# Mutations in an antibody Fv against YjbJ

The antibody Fv covered the C-terminal helix and tail of UPF0337 protein YjbJ from Escherichia coli O157:H7, and reached a lysine on an earlier helix. All structures and outcomes here are computed predictions, plausible but unverified by experiment.

Target sequence: MNKDEAGGNWKQFKGKVKEQWGKLTDDDMTIIEGKRDQLVGKIQERYGYQKDQAEKEVVDWETRNEYRW

Starting Fv: VH: QVQLVQSGAEVKKPGASVKVSCKASGYTSTEPATHWVRQAPGQGLEWMGRILSDPSDTKYAPRLQDRVTMTRDTSTSTVYMELSSLRSEDTAVYYCARLPYYGPDYWGQGTTVTVSS VL: DVVMTQSPLSLPVTLGQPASISCKSSQSLLYNDGNTYLNWFQQRPGQSPRRLIYWVSNRDSGVPDRFSGSGSGTDFTLKISRVEAEDVGVYYCMQDLQSLRTFGQGTRLEIK

Backbone model:
């Protein structure tokens, strides 16, 4: 799989993403579409976080779930 | 800052079970994934399995799958590894560890389990 | 399962001299994100293991720069540019490309 293929892992994990960040809307999830920078951006938007804080949350989530983009 | 502390040494007879605990301290947030690695005397490291922060998400090494169970108690930040139907070849030091793809790893001090008749 | 094969299994080295440890995997450890999921661990006598290197060549924090990793695909090398007494121990490669992690057999580094 090349780095532009959104898909298999995202489809399996997007439920967990919504559990982790409950303020993300269904439209947000469609925009993210398995792209890490989009997830970070939407977390910043919905939670009012600085980039460093949103990045830290994504790193923590990746580690807990052994997720790879 | 993060520290993993394991339960004490165990001596067991063949056919018994052992349950080793691994308590995390120094966290300010959700319990991370925990791996278990064992090492028989004079031997190399053997990965046994891991449990994610979602306690229903476990993965076990195929050789141990029928005998190992990993669980967690989020209220105490403690993970448990239980190995049943013990045999002499299960004599080893058992380590819990946090093994991320990147960023710092953390290891418990090890728990010696001796299986002898 | 991904089989990890180390050589040599025993490596006596004179203090201050370089050391080199080889690790081969039974399949490529390259993932879609462009990273190759190969790690190196050190276990000093009587201690828990410690990771030195992740993704082939990235040193973890606090790891001396005399340790370096290289390789690609299935062939990997850990080098110690100048061996010190504190480097005595067993070195393991490990793959975490797959959920089912596997270690190499270990290379025992000794001062001769």
């Amino acid at each position: 799989m090349n780095k532009d293929e959104a898909g298999g892992n995202w489809k399996q994990f997007k439920g967990k993403v919504k559990e982790q960040w409950g303020k993300l809307t269904d439209d947000d999830m469609t925009i993210i579409e398995g792209k890490r920078d989009q997830l970070v951006g939407k977390i910043q938007e919905r939670y009012g976080y600085q980039k460093d804080q949103a990045e830290k949350e994504v790193v923590d989530w990746e580690t807990r779930n052994e997720y790879r983009w | 800052q993060v520290q993993l502390v394991q339960s004490g040494a165990e001596v067991k007879k063949p056919g018994a079970s052992v349950k080793v605990s691994c308590k995390a301290s120094g966290y300010t947030s959700t319990e991370p994934a925990t791996h278990w690695v064992r090492q028989a005397p004079g031997q190399g490291l053997e990965w046994m399995g891991r449990i994610l922060s979602d306690p229903s998400d476990t993965k076990y090494a195929p050789r141990l799958q029928d005998r190992v169970t990993m669980t967690r108690d989020t209220s105490t930040s403690t993970v448990y590894m239980e190995l049943s139907s013990l045999r002499s070849e299960d004599t080893a030091v058992y380590y819990c560890a946090r093994l991320p793809y990147y960023g710092p790893d953390y290891w418990g001090q090890g728990t010696t389990v001796t299986v002898s008749s | 399962d991904v089989v990890m094969t180390q050589s040599p299994l025993s490596l006596p080295v004179t203090l201050g001299q370089p050391a080199s440890i080889s690790c081969k995997s039974s399949q490529s450890l390259l993932y879609n994100d462009g990273n190759t999921y190969l790690n190196w661990f050190q276990q000093r006598p009587g201690q828990s293991p410690r990771r030195l290197i992740y993704w082939v060549s990235n040193r973890d924090s606090g790891v001396p720069d005399r340790f370096s990793g290289s390789g690609s695909g299935t062939d990997f090398t850990l080098k110690i540019s100048r061996v010190e007494a504190e480097d005595v121990g067993v070195y393991y490669c490990m793959q975490d490309l797959q959920s089912l992690r596997t270690f190499g057999q270990g290379t025992r580094l000794e001062i001769k």

Numbering is sequential along each chain. Initially, target Glu66 formed salt bridges with heavy-chain Arg50 and light-chain Arg101, target Arg68 lay against tyrosines from both chains, and target Lys16 paired with heavy-chain Asp54. Each design was built from and compared with the template, meaning the best design so far.

## Heavy-chain leucine 52 to histidine, light-chain tyrosine 31 to tryptophan

Under these mutations, the predicted interface became far weaker. Heavy-chain Leu52 had rested against target Asn65 and Glu66, and light-chain Tyr31 against target Arg68. The mutant could not be placed reliably, so neither mutation could be singled out.

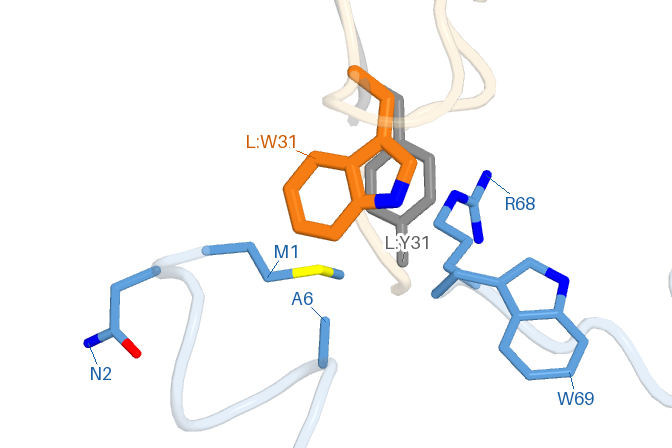
Light-chain tyrosine 31 (gray, overlaid) to tryptophan (orange), with target residues including Arg68 and Trp69 in blue. These views use one predicted model apiece and draw its polar contacts as dashes; the text counts only contacts that most of the models share.

## Heavy-chain tyrosine 101 to phenylalanine

The modeled complex suggested that this mutation tightened binding, and the design became the template. The CDR-H3 ring still lay against target Glu66 and Arg68 but lost its hydrogen bond to the Glu66 backbone. Heavy-chain Ala33 gained contact with Glu66, while heavy-chain Tyr102 lost its bond to target Glu62. Burying the hydroxyl may have cost more than its hydrogen bond repaid.

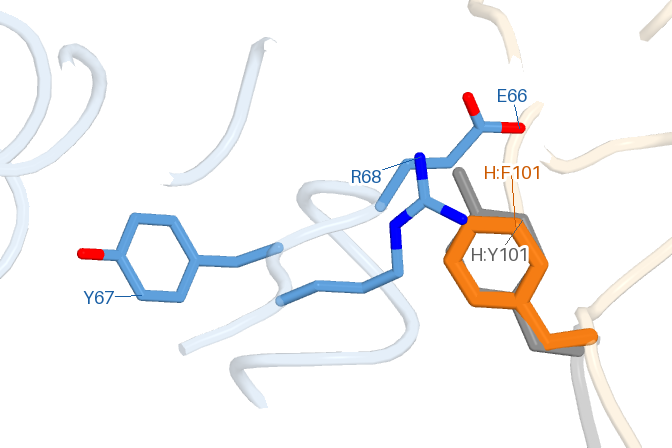
Heavy-chain tyrosine 101 to phenylalanine, with target Glu66, Tyr67 and Arg68.

## Heavy-chain tyrosine 102 to isoleucine, light-chain tyrosine 31 to glutamine

This variant was predicted to bind more weakly than the template. Heavy-chain position 102 lost its marginal contact with target Val59. Light-chain Gln31 only grazed target Met1, Asn9 and Arg68, suggesting that a ring supported the arginine better. Light-chain Asn32 gained contact with target Glu5, but the salt bridge to target Lys16 disappeared.

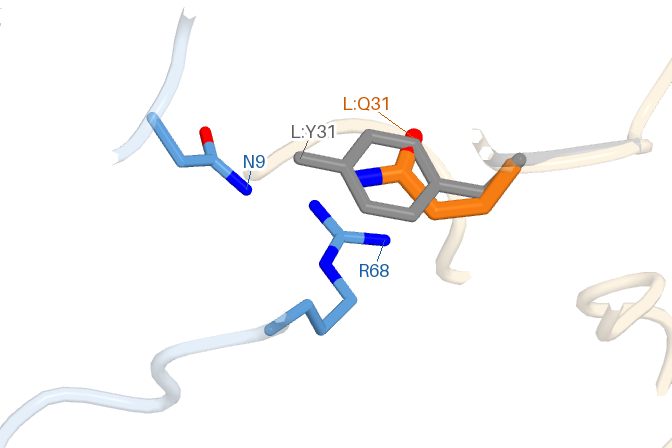
Light-chain tyrosine 31 to glutamine, overlaid, with target Asn9 and Arg68.

## Heavy-chain serine 53 to alanine, light-chain tyrosine 31 to histidine

With these mutations, predicted binding improved, and both were carried forward. Like their predecessors, heavy-chain Ala53 touched target Arg64 and light-chain His31 touched target Arg68. Alanine shed a hydroxyl and histidine preserved a flat ring, but the unchanged contacts neither explained the gain nor showed which mutation supplied it.

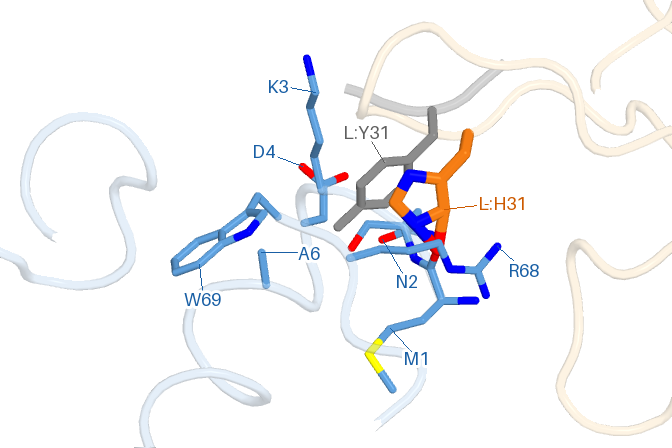
Light-chain tyrosine 31 to histidine, with the target's N-terminal residues, Arg68 and Trp69.

## Heavy-chain threonine 30 to asparagine and aspartate 54 to glutamate

The sequence containing both mutations bound more loosely in the model. Heavy-chain Asn30 kept threonine's contact with target Asp60, added a hydrogen bond to its backbone and reached target Arg64. The longer acid at heavy-chain position 54 switched its salt bridge from target Lys16 to Arg64, possibly a poor exchange.

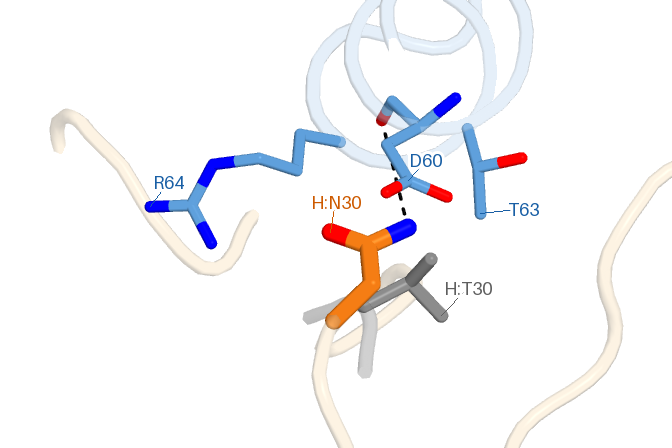
Heavy-chain threonine 30 to asparagine, with target Asp60, Thr63 and Arg64.

## Light-chain asparagine 32 to glycine

The expected effect of this mutation on affinity was slightly beneficial, and it joined the template. Neither residue contacted the target consistently. Glycine may have let CDR-L1 settle more easily, although the contacts offered no explanation.

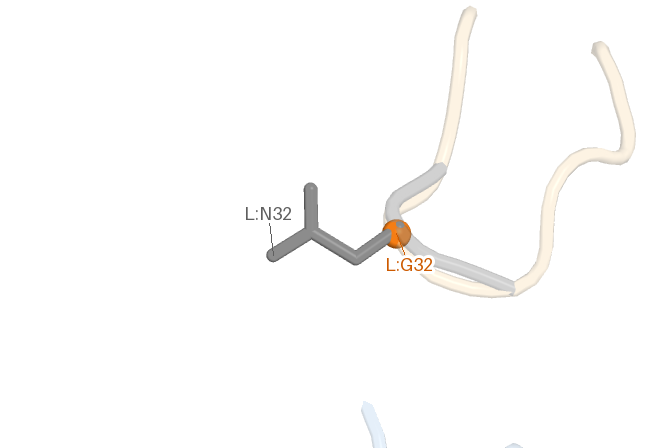
Light-chain asparagine 32 to glycine, overlaid, with no target residue close enough to draw.

## Light-chain glutamine 98 to methionine

Under this mutation, the predicted interface became neither appreciably stronger nor weaker, and the template was retained. Methionine lay against target Asp4 and Glu5, where glutamine had made no lasting contact. A nonpolar side chain presumably gained little from these acidic neighbors.

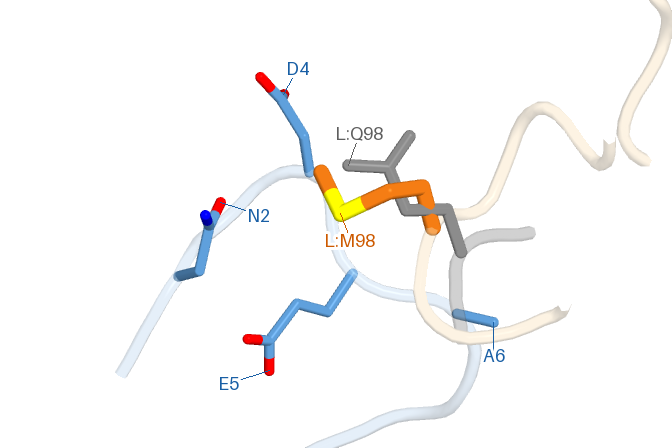
Light-chain glutamine 98 to methionine, with target Asn2, Asp4, Glu5 and Ala6.

## Heavy-chain phenylalanine 101 to tyrosine

The modeled complex suggested that this reversal greatly loosened binding. Tyrosine kept the ring contacts and added hydrogen bonds to target Arg68 and the Glu66 backbone, while heavy-chain Tyr102 again bonded to target Glu62. Both directions of the exchange thus favored phenylalanine, consistent with a penalty for stripping water from the hydroxyl.

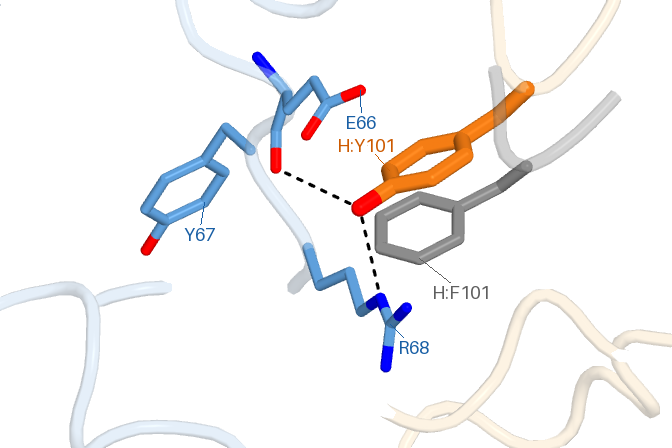
Heavy-chain phenylalanine 101 to tyrosine, with target Glu66, Tyr67 and Arg68.

## Heavy-chain alanine 33 to asparagine

This variant was predicted to bind far more weakly than the template. The alanine in CDR-H1 had sat against target Glu66, whereas asparagine yielded no dependable binding geometry. A larger, polar side chain may have crowded the site holding that glutamate.

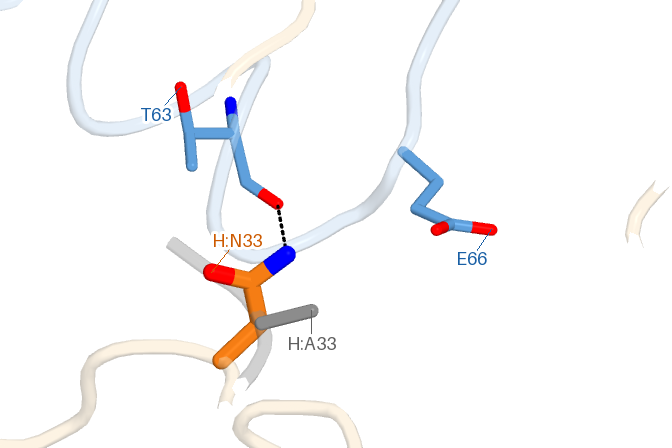
Heavy-chain alanine 33 to asparagine, overlaid, with target Thr63 and Glu66.

## Heavy-chain lysine 59 to histidine

With this mutation, predicted binding held roughly steady, and the template stood. Lysine had lacked a stable target partner, while histidine touched and hydrogen-bonded to target Asp4. Contact with the target's N-terminal segment again appeared to add little.

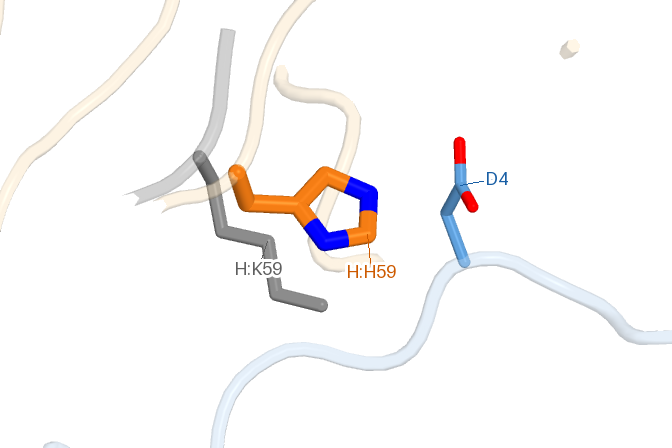
Heavy-chain lysine 59 to histidine, with target Asp4.

## Heavy-chain glutamate 31 to tyrosine and alanine 53 to tryptophan

The sequence containing this pair was computed to bind far more loosely. Heavy-chain Glu31 had brushed target Arg64, and heavy-chain Ala53 had rested against it. Two bulky rings may not have fitted there, but the mutant complex was too uncertain to show this.

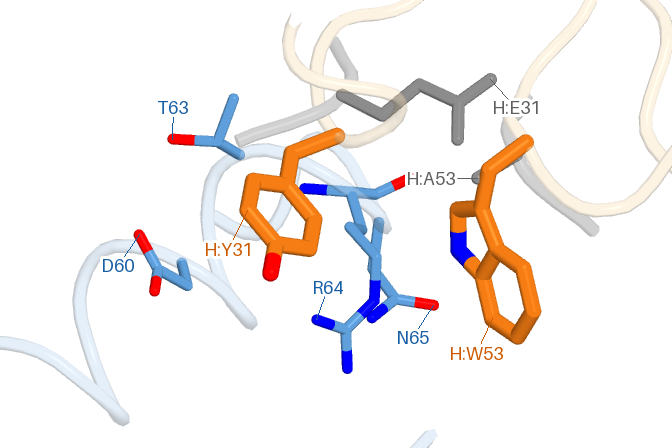
Heavy-chain glutamate 31 to tyrosine and alanine 53 to tryptophan, with target Asp60, Thr63, Arg64 and Asn65.

## Heavy-chain threonine 30 to leucine

Essentially no effect on affinity was expected from this mutation, which was not kept. Threonine had hydrogen-bonded to target Asp60 and touched target Thr63, whereas leucine simply leaned on Asp60. New contacts from light-chain His31 to target Glu5 and Ala6 may have compensated, or the bond may have mattered little.

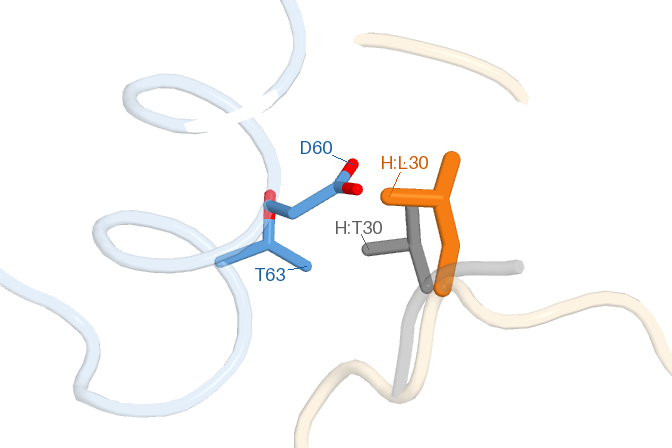
Heavy-chain threonine 30 to leucine, with target Asp60 and Thr63.

## Light-chain serine 99 to aspartate and leucine 100 to proline

Under these mutations, the predicted interface became weaker. Neither position engaged the target steadily before or after, suggesting an indirect effect, perhaps through the charge or shape of CDR-L3. Elsewhere, light-chain His31 and Gly32 reached target Met1, and heavy-chain Asp54 lost its salt bridge to target Lys16.

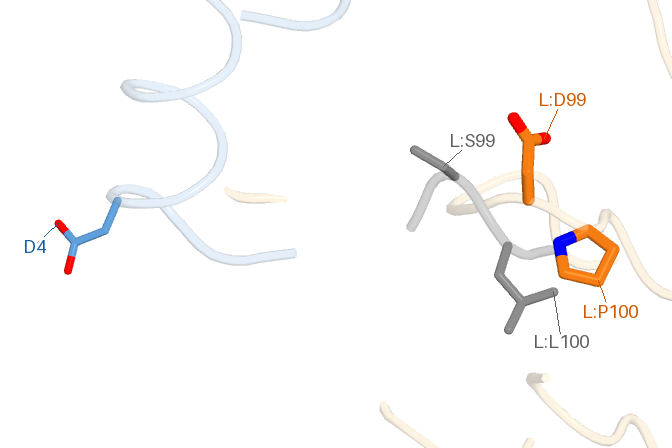
Light-chain serine 99 to aspartate and leucine 100 to proline, with target Asp4.

## Heavy-chain threonine 30 to histidine, light-chain tyrosine 37 to asparagine

The modeled complex suggested that this pair loosened binding. Heavy-chain His30 kept a hydrogen bond to target Asp60 and touched target Val59 instead of Thr63. Light-chain Asn37 replaced ring packing against target Arg68 with a hydrogen bond, and the backbones of light-chain Asp96 and Leu97 released that arginine. Disturbance of this site was a plausible cause, though neither mutation was tested alone.

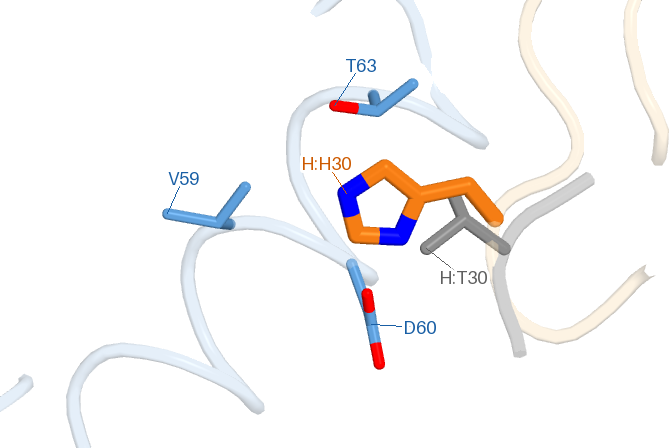
Heavy-chain threonine 30 to histidine, with target Val59, Asp60 and Thr63.

## Heavy-chain glutamate 31 to asparagine and leucine 52 to alanine

This variant was predicted to bind far more weakly than the template. Heavy-chain Asn31 met target Arg64 more fully than glutamate had. Heavy-chain Ala52 only skimmed Arg64 and lost leucine's contacts with target Asn65 and Glu66. That missing bulk seemed the likelier cause, although the two mutations were not separated.

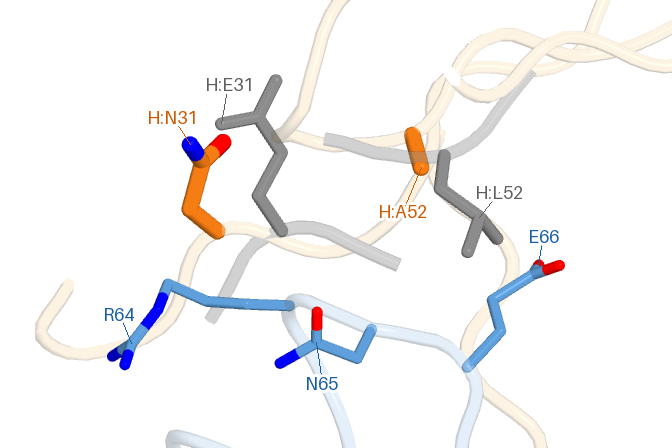
Heavy-chain glutamate 31 to asparagine and leucine 52 to alanine, with target Arg64, Asn65 and Glu66.

## The retained mutations

The best design combined heavy-chain serine 53 to alanine and tyrosine 101 to phenylalanine with light-chain tyrosine 31 to histidine and asparagine 32 to glycine. Its predicted binding was far better than that of the starting Fv, with moderate confidence in the modeled interface.

Final Fv: VH: QVQLVQSGAEVKKPGASVKVSCKASGYTSTEPATHWVRQAPGQGLEWMGRILADPSDTKYAPRLQDRVTMTRDTSTSTVYMELSSLRSEDTAVYYCARLPFYGPDYWGQGTTVTVSS VL: DVVMTQSPLSLPVTLGQPASISCKSSQSLLHGDGNTYLNWFQQRPGQSPRRLIYWVSNRDSGVPDRFSGSGSGTDFTLKISRVEAEDVGVYYCMQDLQSLRTFGQGTRLEIK

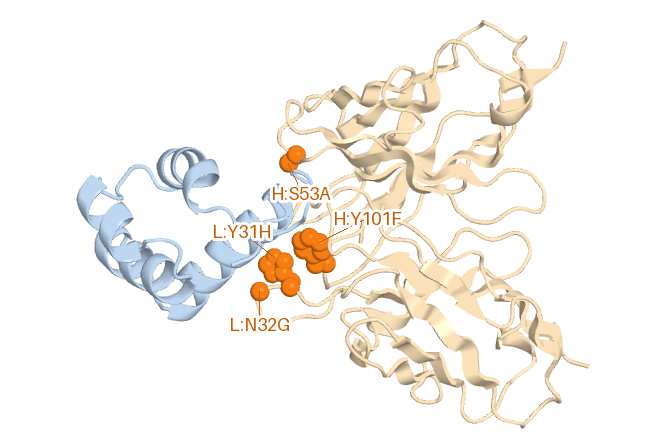
The final complex, with the target pale blue, the Fv pale orange and the mutated side chains as orange spheres.

The predictions favored an interface centered on target Glu66 and Arg68. Glu66 was best served by positive charges at heavy-chain Arg50 and light-chain Arg101, together with nonpolar heavy-chain neighbors: a small Ala33, a bulkier Leu52 and, most clearly, phenylalanine rather than tyrosine at 101. Arg68 was best held by that phenylalanine, the rings of light-chain His31 and Tyr37, and the backbones of light-chain Asp96 and Leu97.

Around this core, the predictions favored a small heavy-chain residue 53 beside target Arg64 and, slightly, glycine at light-chain position 32. They also supported keeping heavy-chain Asp54 paired with target Lys16, although the weaker designs that lost this bridge each carried two mutations. They argued against crowding the heavy-chain loops, removing rings around target Arg68, or pursuing extra hydrogen bonds and contacts with the target's N-terminus for their own sake.